# Designing a minibinder against an archaeal ArsR-type protein

The target was an HTH (helix-turn-helix) ArsR-type domain-containing protein from Methanobacteriaceae, or possibly one domain of it.

Target sequence: MILEELFGKTARIKIMEELLSKWGQFLTAEEISTMAEVSKKTVYIHMNKLEELGLITVEKKSMRRYKLNENDERALALGLIETNEYSRQNSSMVVD

Starting minibinder, 93 residues: SRRRRKIRELIKSLSKLFKRIVPSNLSDEEIEELISALVGSVEGTGSFKISFETFKKLLREAIEGLGLAGRVIISEKDYRHLFLPFRVKAASI

Backbone model:
Amino acid sequence: MILEELFGKTARIKIMEELLSKWGQFLTAEEISTMAEVSKKTVYIHMNKLEELGLITVEKKSMRRYKLNENDERALALGLIETNEYSRQNSSMVVD
Amino acid sequence: SRRRRKIRELIKSLSKLFKRIVPSNLSDEEIEELISALVGSVEGTGSFKISFETFKKLLREAIEGLGLAGRVIISEKDYRHLFLPFRVKAASI
Repeated sequence: MILEELFGKTARIKIMEELLSKWGQFLTAEEISTMAEVSKKTVYIHMNKLEELGLITVEKKSMRRYKLNENDERALALGLIETNEYSRQNSSMVVD
Repeated sequence: SRRRRKIRELIKSLSKLFKRIVPSNLSDEEIEELISALVGSVEGTGSFKISFETFKKLLREAIEGLGLAGRVIISEKDYRHLFLPFRVKAASI
């Protein structure tokens, strides 16, 4: 989990990692709570802050659902950091 | 042209990434042919700013169109990791 290694194992970082892993998908607070292993109360607190920062998109239908703002360059940059680490891990470094 | 150079660079970088993360027995030439077909299909839509769902659709179609369906299986995770660098690089095209 490269973002946890860089920025700390905080509730917000765990939530960000789950939102990144589900790129393009709207998730409920319950789904985020389960995947990130944090309380729903904690999820609501962080969703409010992330919405204020413009990092998430909120869908308000029968239930509130959240996803990363797919057009936000900061969200894309975080996703790229994860992809670069995944690529590095898949490079077998047995011989130079 | 500058645009064609950027497209060639996108093809090269995405081909390298594909080789590193997607399990397959494809040769370097087969991978580059696949990625070139994908990028050609993206060009055919009229915009390089496509959604993740469209990217997945076009890549699946390119695999099928080259007769590679039995030799390449791309997980949802690998689709995402191919898409994000594509999306970032494509923004400058």

The site on the target comprised helical residues Leu20 and Ser21, a helical stretch from Leu76 to Ser91, and loop residues Trp23, Glu70 and Asn71. The binder faced it mainly with helices 1 and 4. Every structure and change in binding described here was computed, and none was measured. Each variant carried one substitution in the binder and was compared with the running best, initially the starting design.

## 1. T54D

T54D left predicted affinity about the same and was not kept. Neither threonine nor aspartate at this helix 3 position made steady contact with the target. Elsewhere, binder Arg20 lost its hydrogen bond to target Ser91, at no apparent cost.

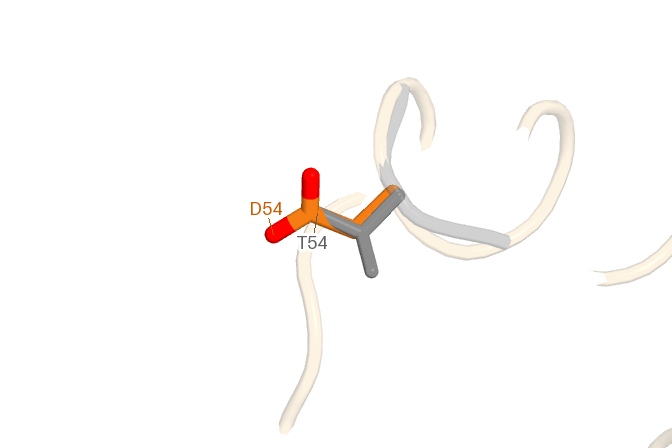
T54D, with no target residue near enough to draw; close-ups show the old side chain in gray, the new in orange and target residues in blue. Dashes in these pictures mark polar contacts in a single prediction; some don't hold up in repeat predictions, and the text doesn't count them.

## 2. R80Y

With R80Y, predicted affinity was much lower, so the starting design stood. Binder Arg80, in helix 4, had rested against target Ser21 and hydrogen-bonded to its backbone. Tyrosine gave up both interactions and leaned on target Trp23 instead. Aromatic contact apparently could not replace a long, flexible hydrogen-bond donor.

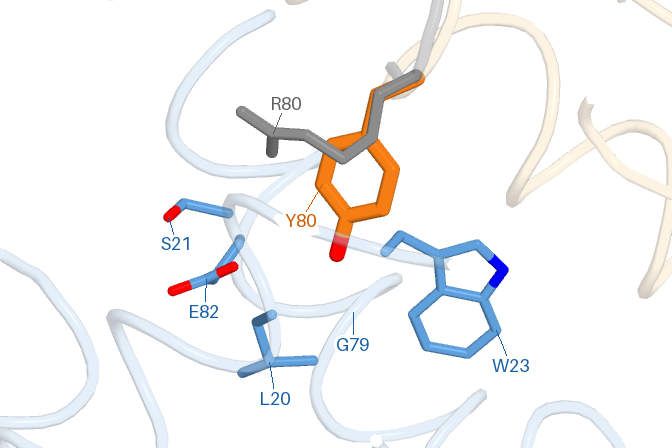
R80Y with target Leu20, Ser21, Trp23, Gly79 and Glu82.

## 3. R20Q

R20Q was predicted to be damaging and was dropped. In helix 1, binder Arg20 had hydrogen-bonded to target Ser87 and Ser91, whereas glutamine reached only Ser87. Since the Ser91 bond had also vanished harmlessly in variant 1, the loss of length or positive charge may have mattered more.

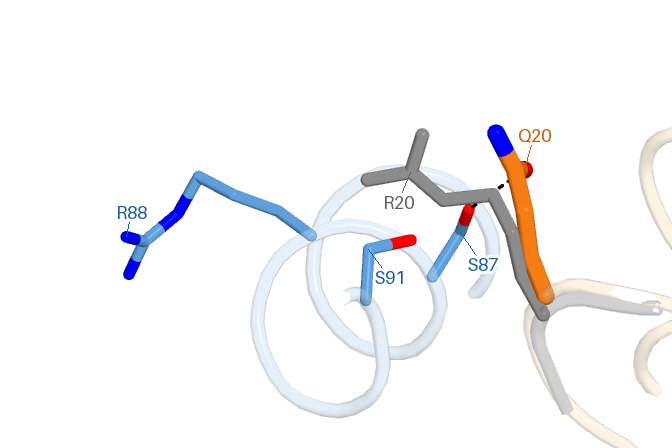
R20Q with target Ser87, Arg88 and Ser91.

## 4. H81S

H81S lowered predicted affinity sharply and was discarded. Binder His81, in helix 4, had nestled against target Glu82, Thr83 and Tyr86 while hydrogen-bonding to Thr83. With serine, the complex could not be modelled reliably, so its contacts were unknown. Serine was probably too small to fill the ring's place.

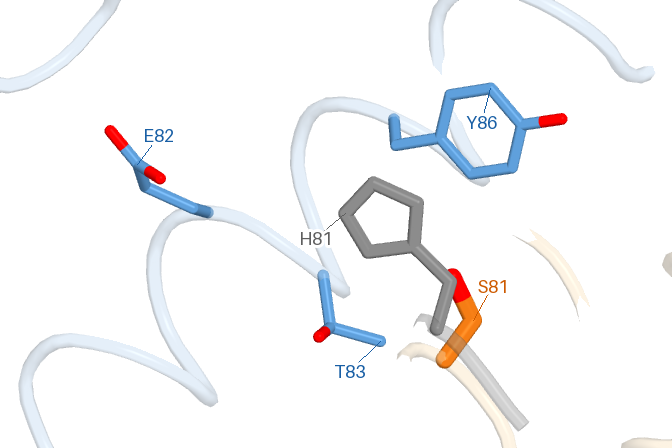
H81S with target Glu82, Thr83 and Tyr86.

## 5. H81M

Predicted affinity was far lower with H81M, and histidine stayed. Again no trustworthy binding arrangement emerged. Methionine offers bulk but neither a flat ring nor a good hydrogen-bond donor, which suggested that filling the space beside target Thr83 was not enough.

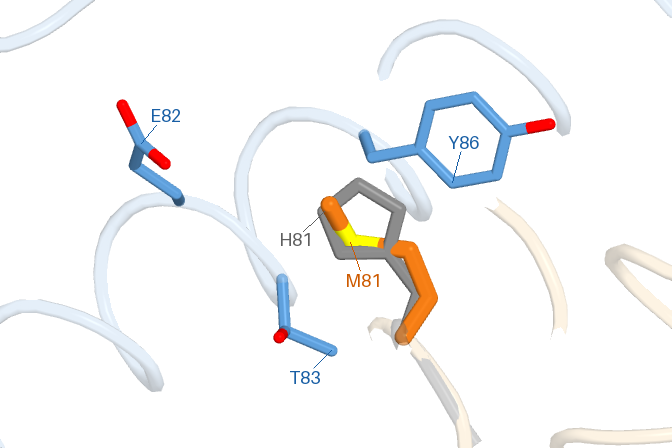
H81M with target Glu82, Thr83 and Tyr86.

## 6. L84F

L84F gave much higher predicted affinity and became the running best. Binder Leu84, in helix 4, had lain against target Trp23 and Gly79. Phenylalanine kept those contacts and extended to Leu76, while binder Arg20 settled against target Ser87. Glycine's lack of a side chain leaves room on a helix surface, and the larger ring plausibly filled that room better.

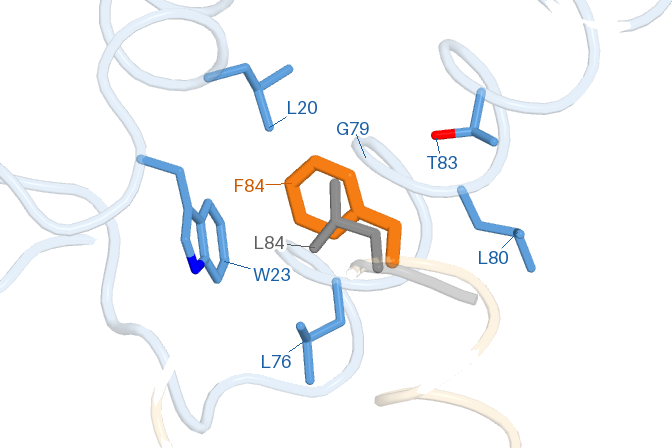
L84F with target Leu20, Trp23, Leu76, Gly79, Leu80 and Thr83.

## 7. L17F

L17F was predicted to be tolerated, with no advantage, and was not retained. Binder Leu17, in helix 1, had only grazed target Thr83 and Ser87. Phenylalanine made fuller contact with both, but binder Arg20 lost its hydrogen bond to Ser87. A ring may have had little to gain against these small polar residues.

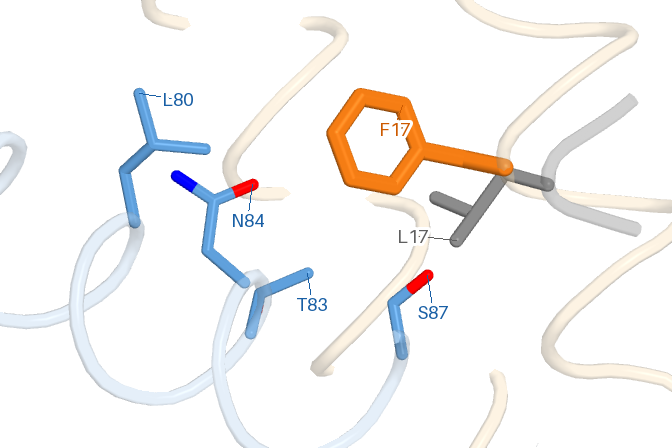
L17F with target Leu80, Thr83, Asn84 and Ser87.

## 8. D78M

Predicted affinity hardly moved with D78M, and the running best stood. Binder Asp78, in helix 4, had hydrogen-bonded to target Tyr86, which methionine merely brushed. The bond seemed dispensable, perhaps because water can satisfy an exposed tyrosine hydroxyl equally well.

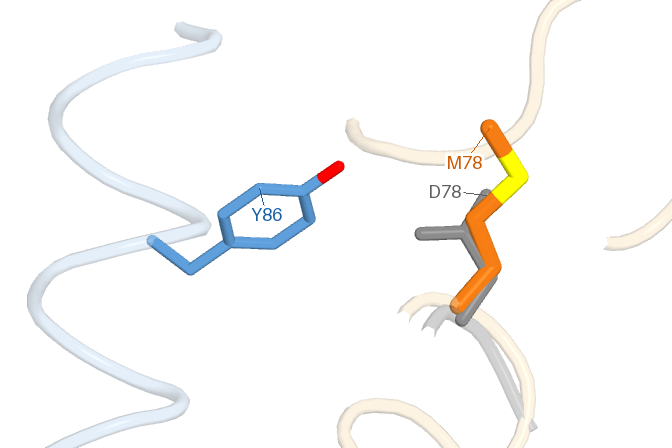
D78M with target Tyr86.

## 9. I21V

For I21V, predicted affinity was lower, so isoleucine remained. Binder Ile21, in helix 1, had spanned target Tyr86 and Ser87. Valine, one carbon smaller, contacted only Tyr86, suggesting that this position needed the full nonpolar bulk of isoleucine.

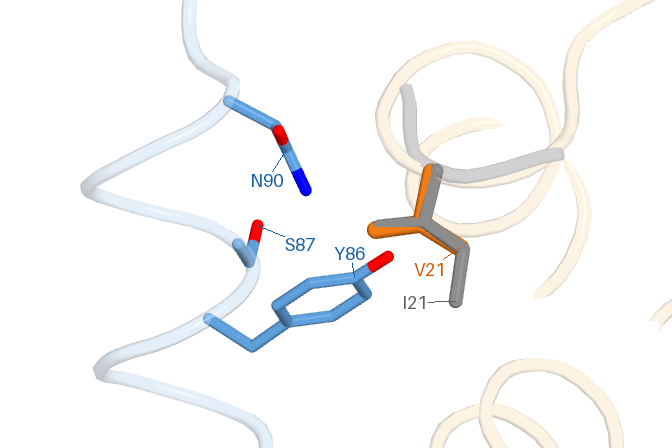
I21V with target Tyr86, Ser87 and Asn90.

## 10. L17Q

L17Q made little difference to predicted affinity and was set aside. Glutamine replaced leucine's glancing contacts with a hydrogen bond to target Ser87, while binder Arg20 lost its own bond to that serine. One partner may simply have replaced another. Position 17 had now accepted both aromatic and polar side chains.

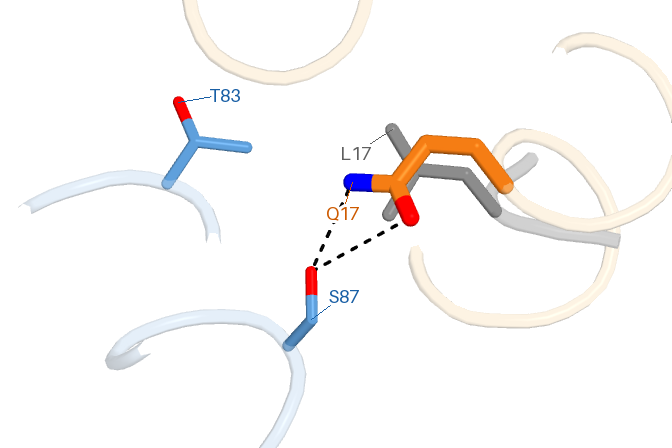
L17Q with target Thr83 and Ser87.

## 11. R80Y

R80Y, now made alongside Phe84, was predicted to be damaging and was not adopted. This time tyrosine rested on target Leu20 and hydrogen-bonded to its backbone and to Glu82. However, arginine's interactions with target Ser21 disappeared, as did the contact between binder Phe52 and target Trp23. The new bonds apparently did not make up for these losses.

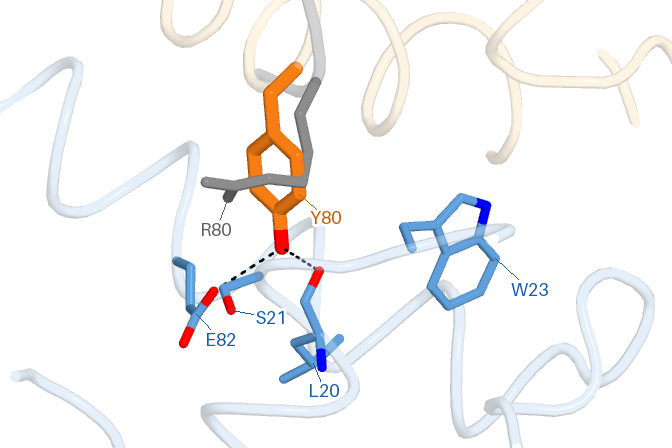
R80Y with target Leu20, Ser21, Trp23 and Glu82.

## 12. R87E

R87E reduced predicted affinity, and arginine was retained. Binder Arg87, in helix 4, had hydrogen-bonded to target Asn71 and lain against Leu76. Glutamate kept only the Leu76 contact, although binder Lys49 took up a bond to Asn71. Binder Phe84 also lost touch with Leu76, and binder Arg20 with target Ser87. A negative charge near target Glu70 may have been unfavorable.

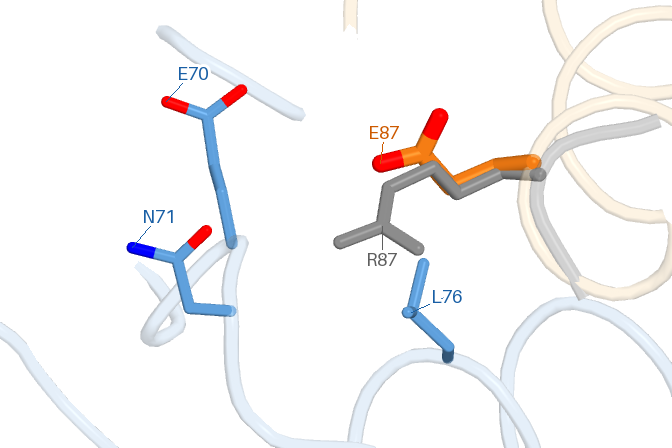
R87E with target Glu70, Asn71 and Leu76.

## 13. H81R

Predicted affinity was lower with H81R, which was not carried forward. Arginine preserved the Tyr86 contact and a backbone hydrogen bond to target Thr83, but lost histidine's side-chain bond to Thr83 and its close fit against Glu82 and Thr83. Binder Lys77 also left Tyr86, while binder Leu17 gained contact with Thr83. All three replacements pointed to a need for histidine's compact, polar ring.

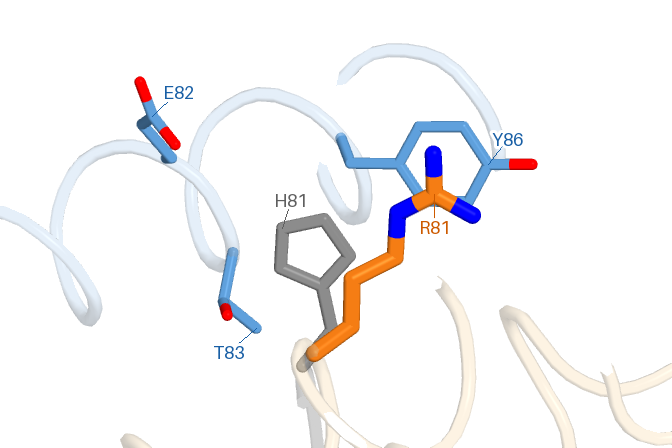
H81R with target Glu82, Thr83 and Tyr86.

## 14. P85F

P85F was predicted to be advantageous and joined L84F in the running best. Binder Pro85, in helix 4, had touched target Leu80 and Thr83, whereas phenylalanine contacted only Leu80. Binder Leu17 moved against Thr83, and binder Arg20 lost its bond to target Ser87. These contacts alone did not explain the gain. The ring may have covered Leu80 better, or removing proline may have eased the helix.

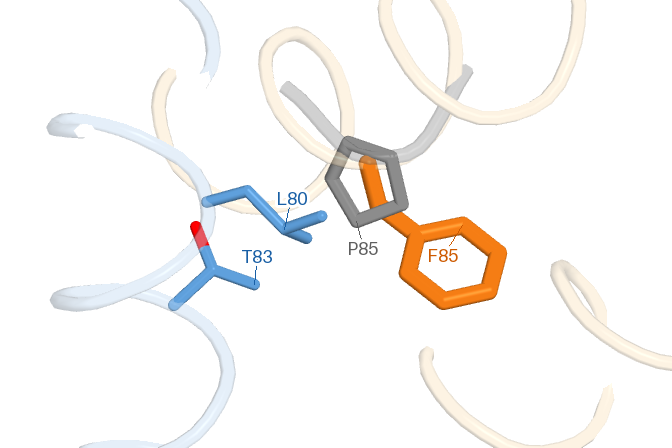
P85F with target Leu80 and Thr83.

## 15. R80H

R80H brought a large fall in predicted affinity and was rejected. Histidine still lay against target Ser21 but made no hydrogen bond to its backbone. Every replacement of binder Arg80 had lost that bond, making it the likeliest reason arginine was preferred.

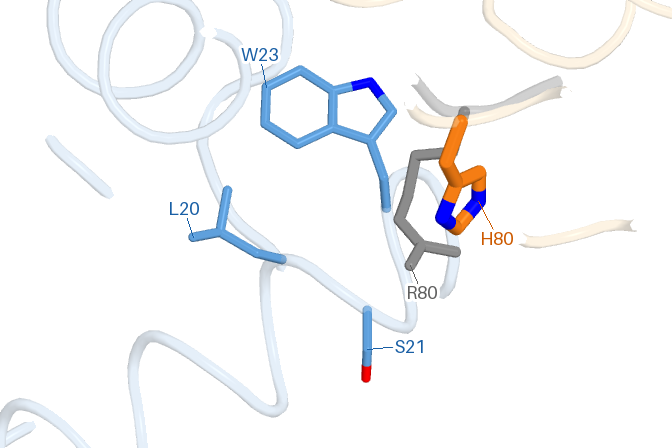
R80H with target Leu20, Ser21 and Trp23.

## 16. F83Y

With F83Y, predicted affinity was essentially unchanged, so phenylalanine stayed. Either ring at this helix 4 position rested against target Trp23, and the added hydroxyl found no target partner. Binder Arg87 gained a hydrogen bond to the backbone of target Glu70, without evident benefit.

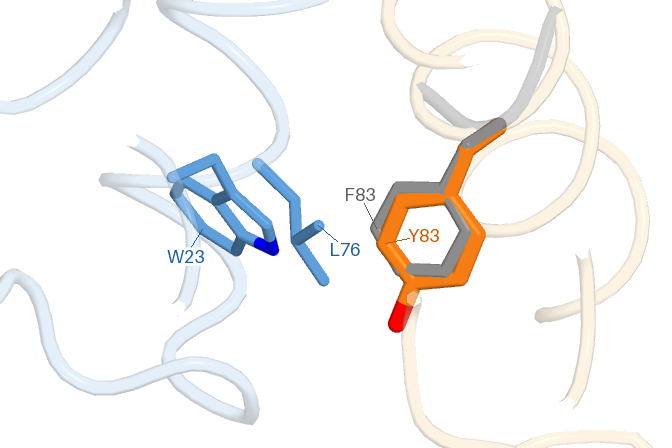
F83Y with target Trp23 and Leu76.

## 17. I21T

I21T was predicted to be damaging and was not kept. Threonine contacted target Tyr86 and Ser87 just as isoleucine had, so a lost partner was not the explanation. Like valine, it is smaller and less hydrophobic than isoleucine, and it probably buried less nonpolar surface.

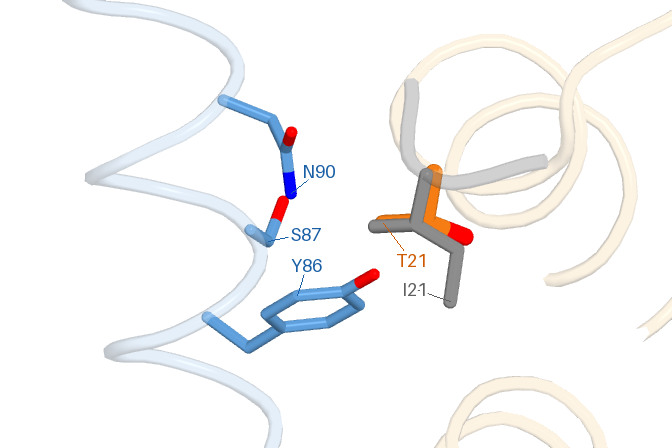
I21T with target Tyr86, Ser87 and Asn90.

## 18. R20K

R20K was predicted to be tolerated but did not displace the running best. By now binder Arg20 only skimmed target Ser87, Asn90 and Ser91, and lysine did likewise. Lysine preserves the positive charge that glutamine had removed, although the two were tested in different backgrounds.

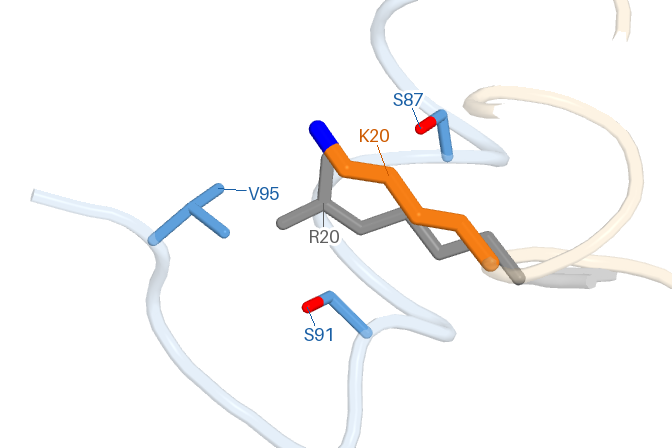
R20K with target Ser87, Ser91 and Val95.

## What the target wants from a binder

The best design overall was variant 14, carrying L84F and P85F. Its interface was modelled with confidence, and its predicted affinity was much higher than that of the starting design.

Final sequence: SRRRRKIRELIKSLSKLFKRIVPSNLSDEEIEELISALVGSVEGTGSFKISFETFKKLLREAIEGLGLAGRVIISEKDYRHLFFFFRVKAASI

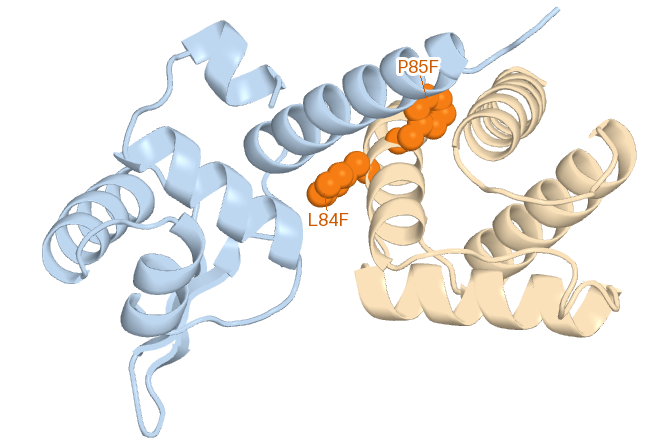
The whole final complex, with the target in pale blue, the binder in pale orange and the side chains that differ from the start as orange spheres.

The predictions favored an interface carried by binder helix 4, with large nonpolar side chains over the target's hydrophobic patch: Phe84 against Trp23 and Gly79, and Phe85 against Leu80. Binder Phe52 and Val88 also covered this patch but were never varied. At position 83, phenylalanine and tyrosine served equally.

Around that patch, the predictions favored specific polar side chains: binder His81 against target Glu82, Thr83 and Tyr86, Arg80 reaching the Ser21 backbone, and Arg87 bonding to Asn71. In helix 1, they favored isoleucine at position 21 and, less certainly, a long basic residue at 20. Binder positions 17, 54 and 78 accepted the substitutions tried.

The changes to avoid, by these predictions, were replacing His81, putting a ring at 80, shrinking Ile21, and introducing glutamate at 87 or glutamine at 20.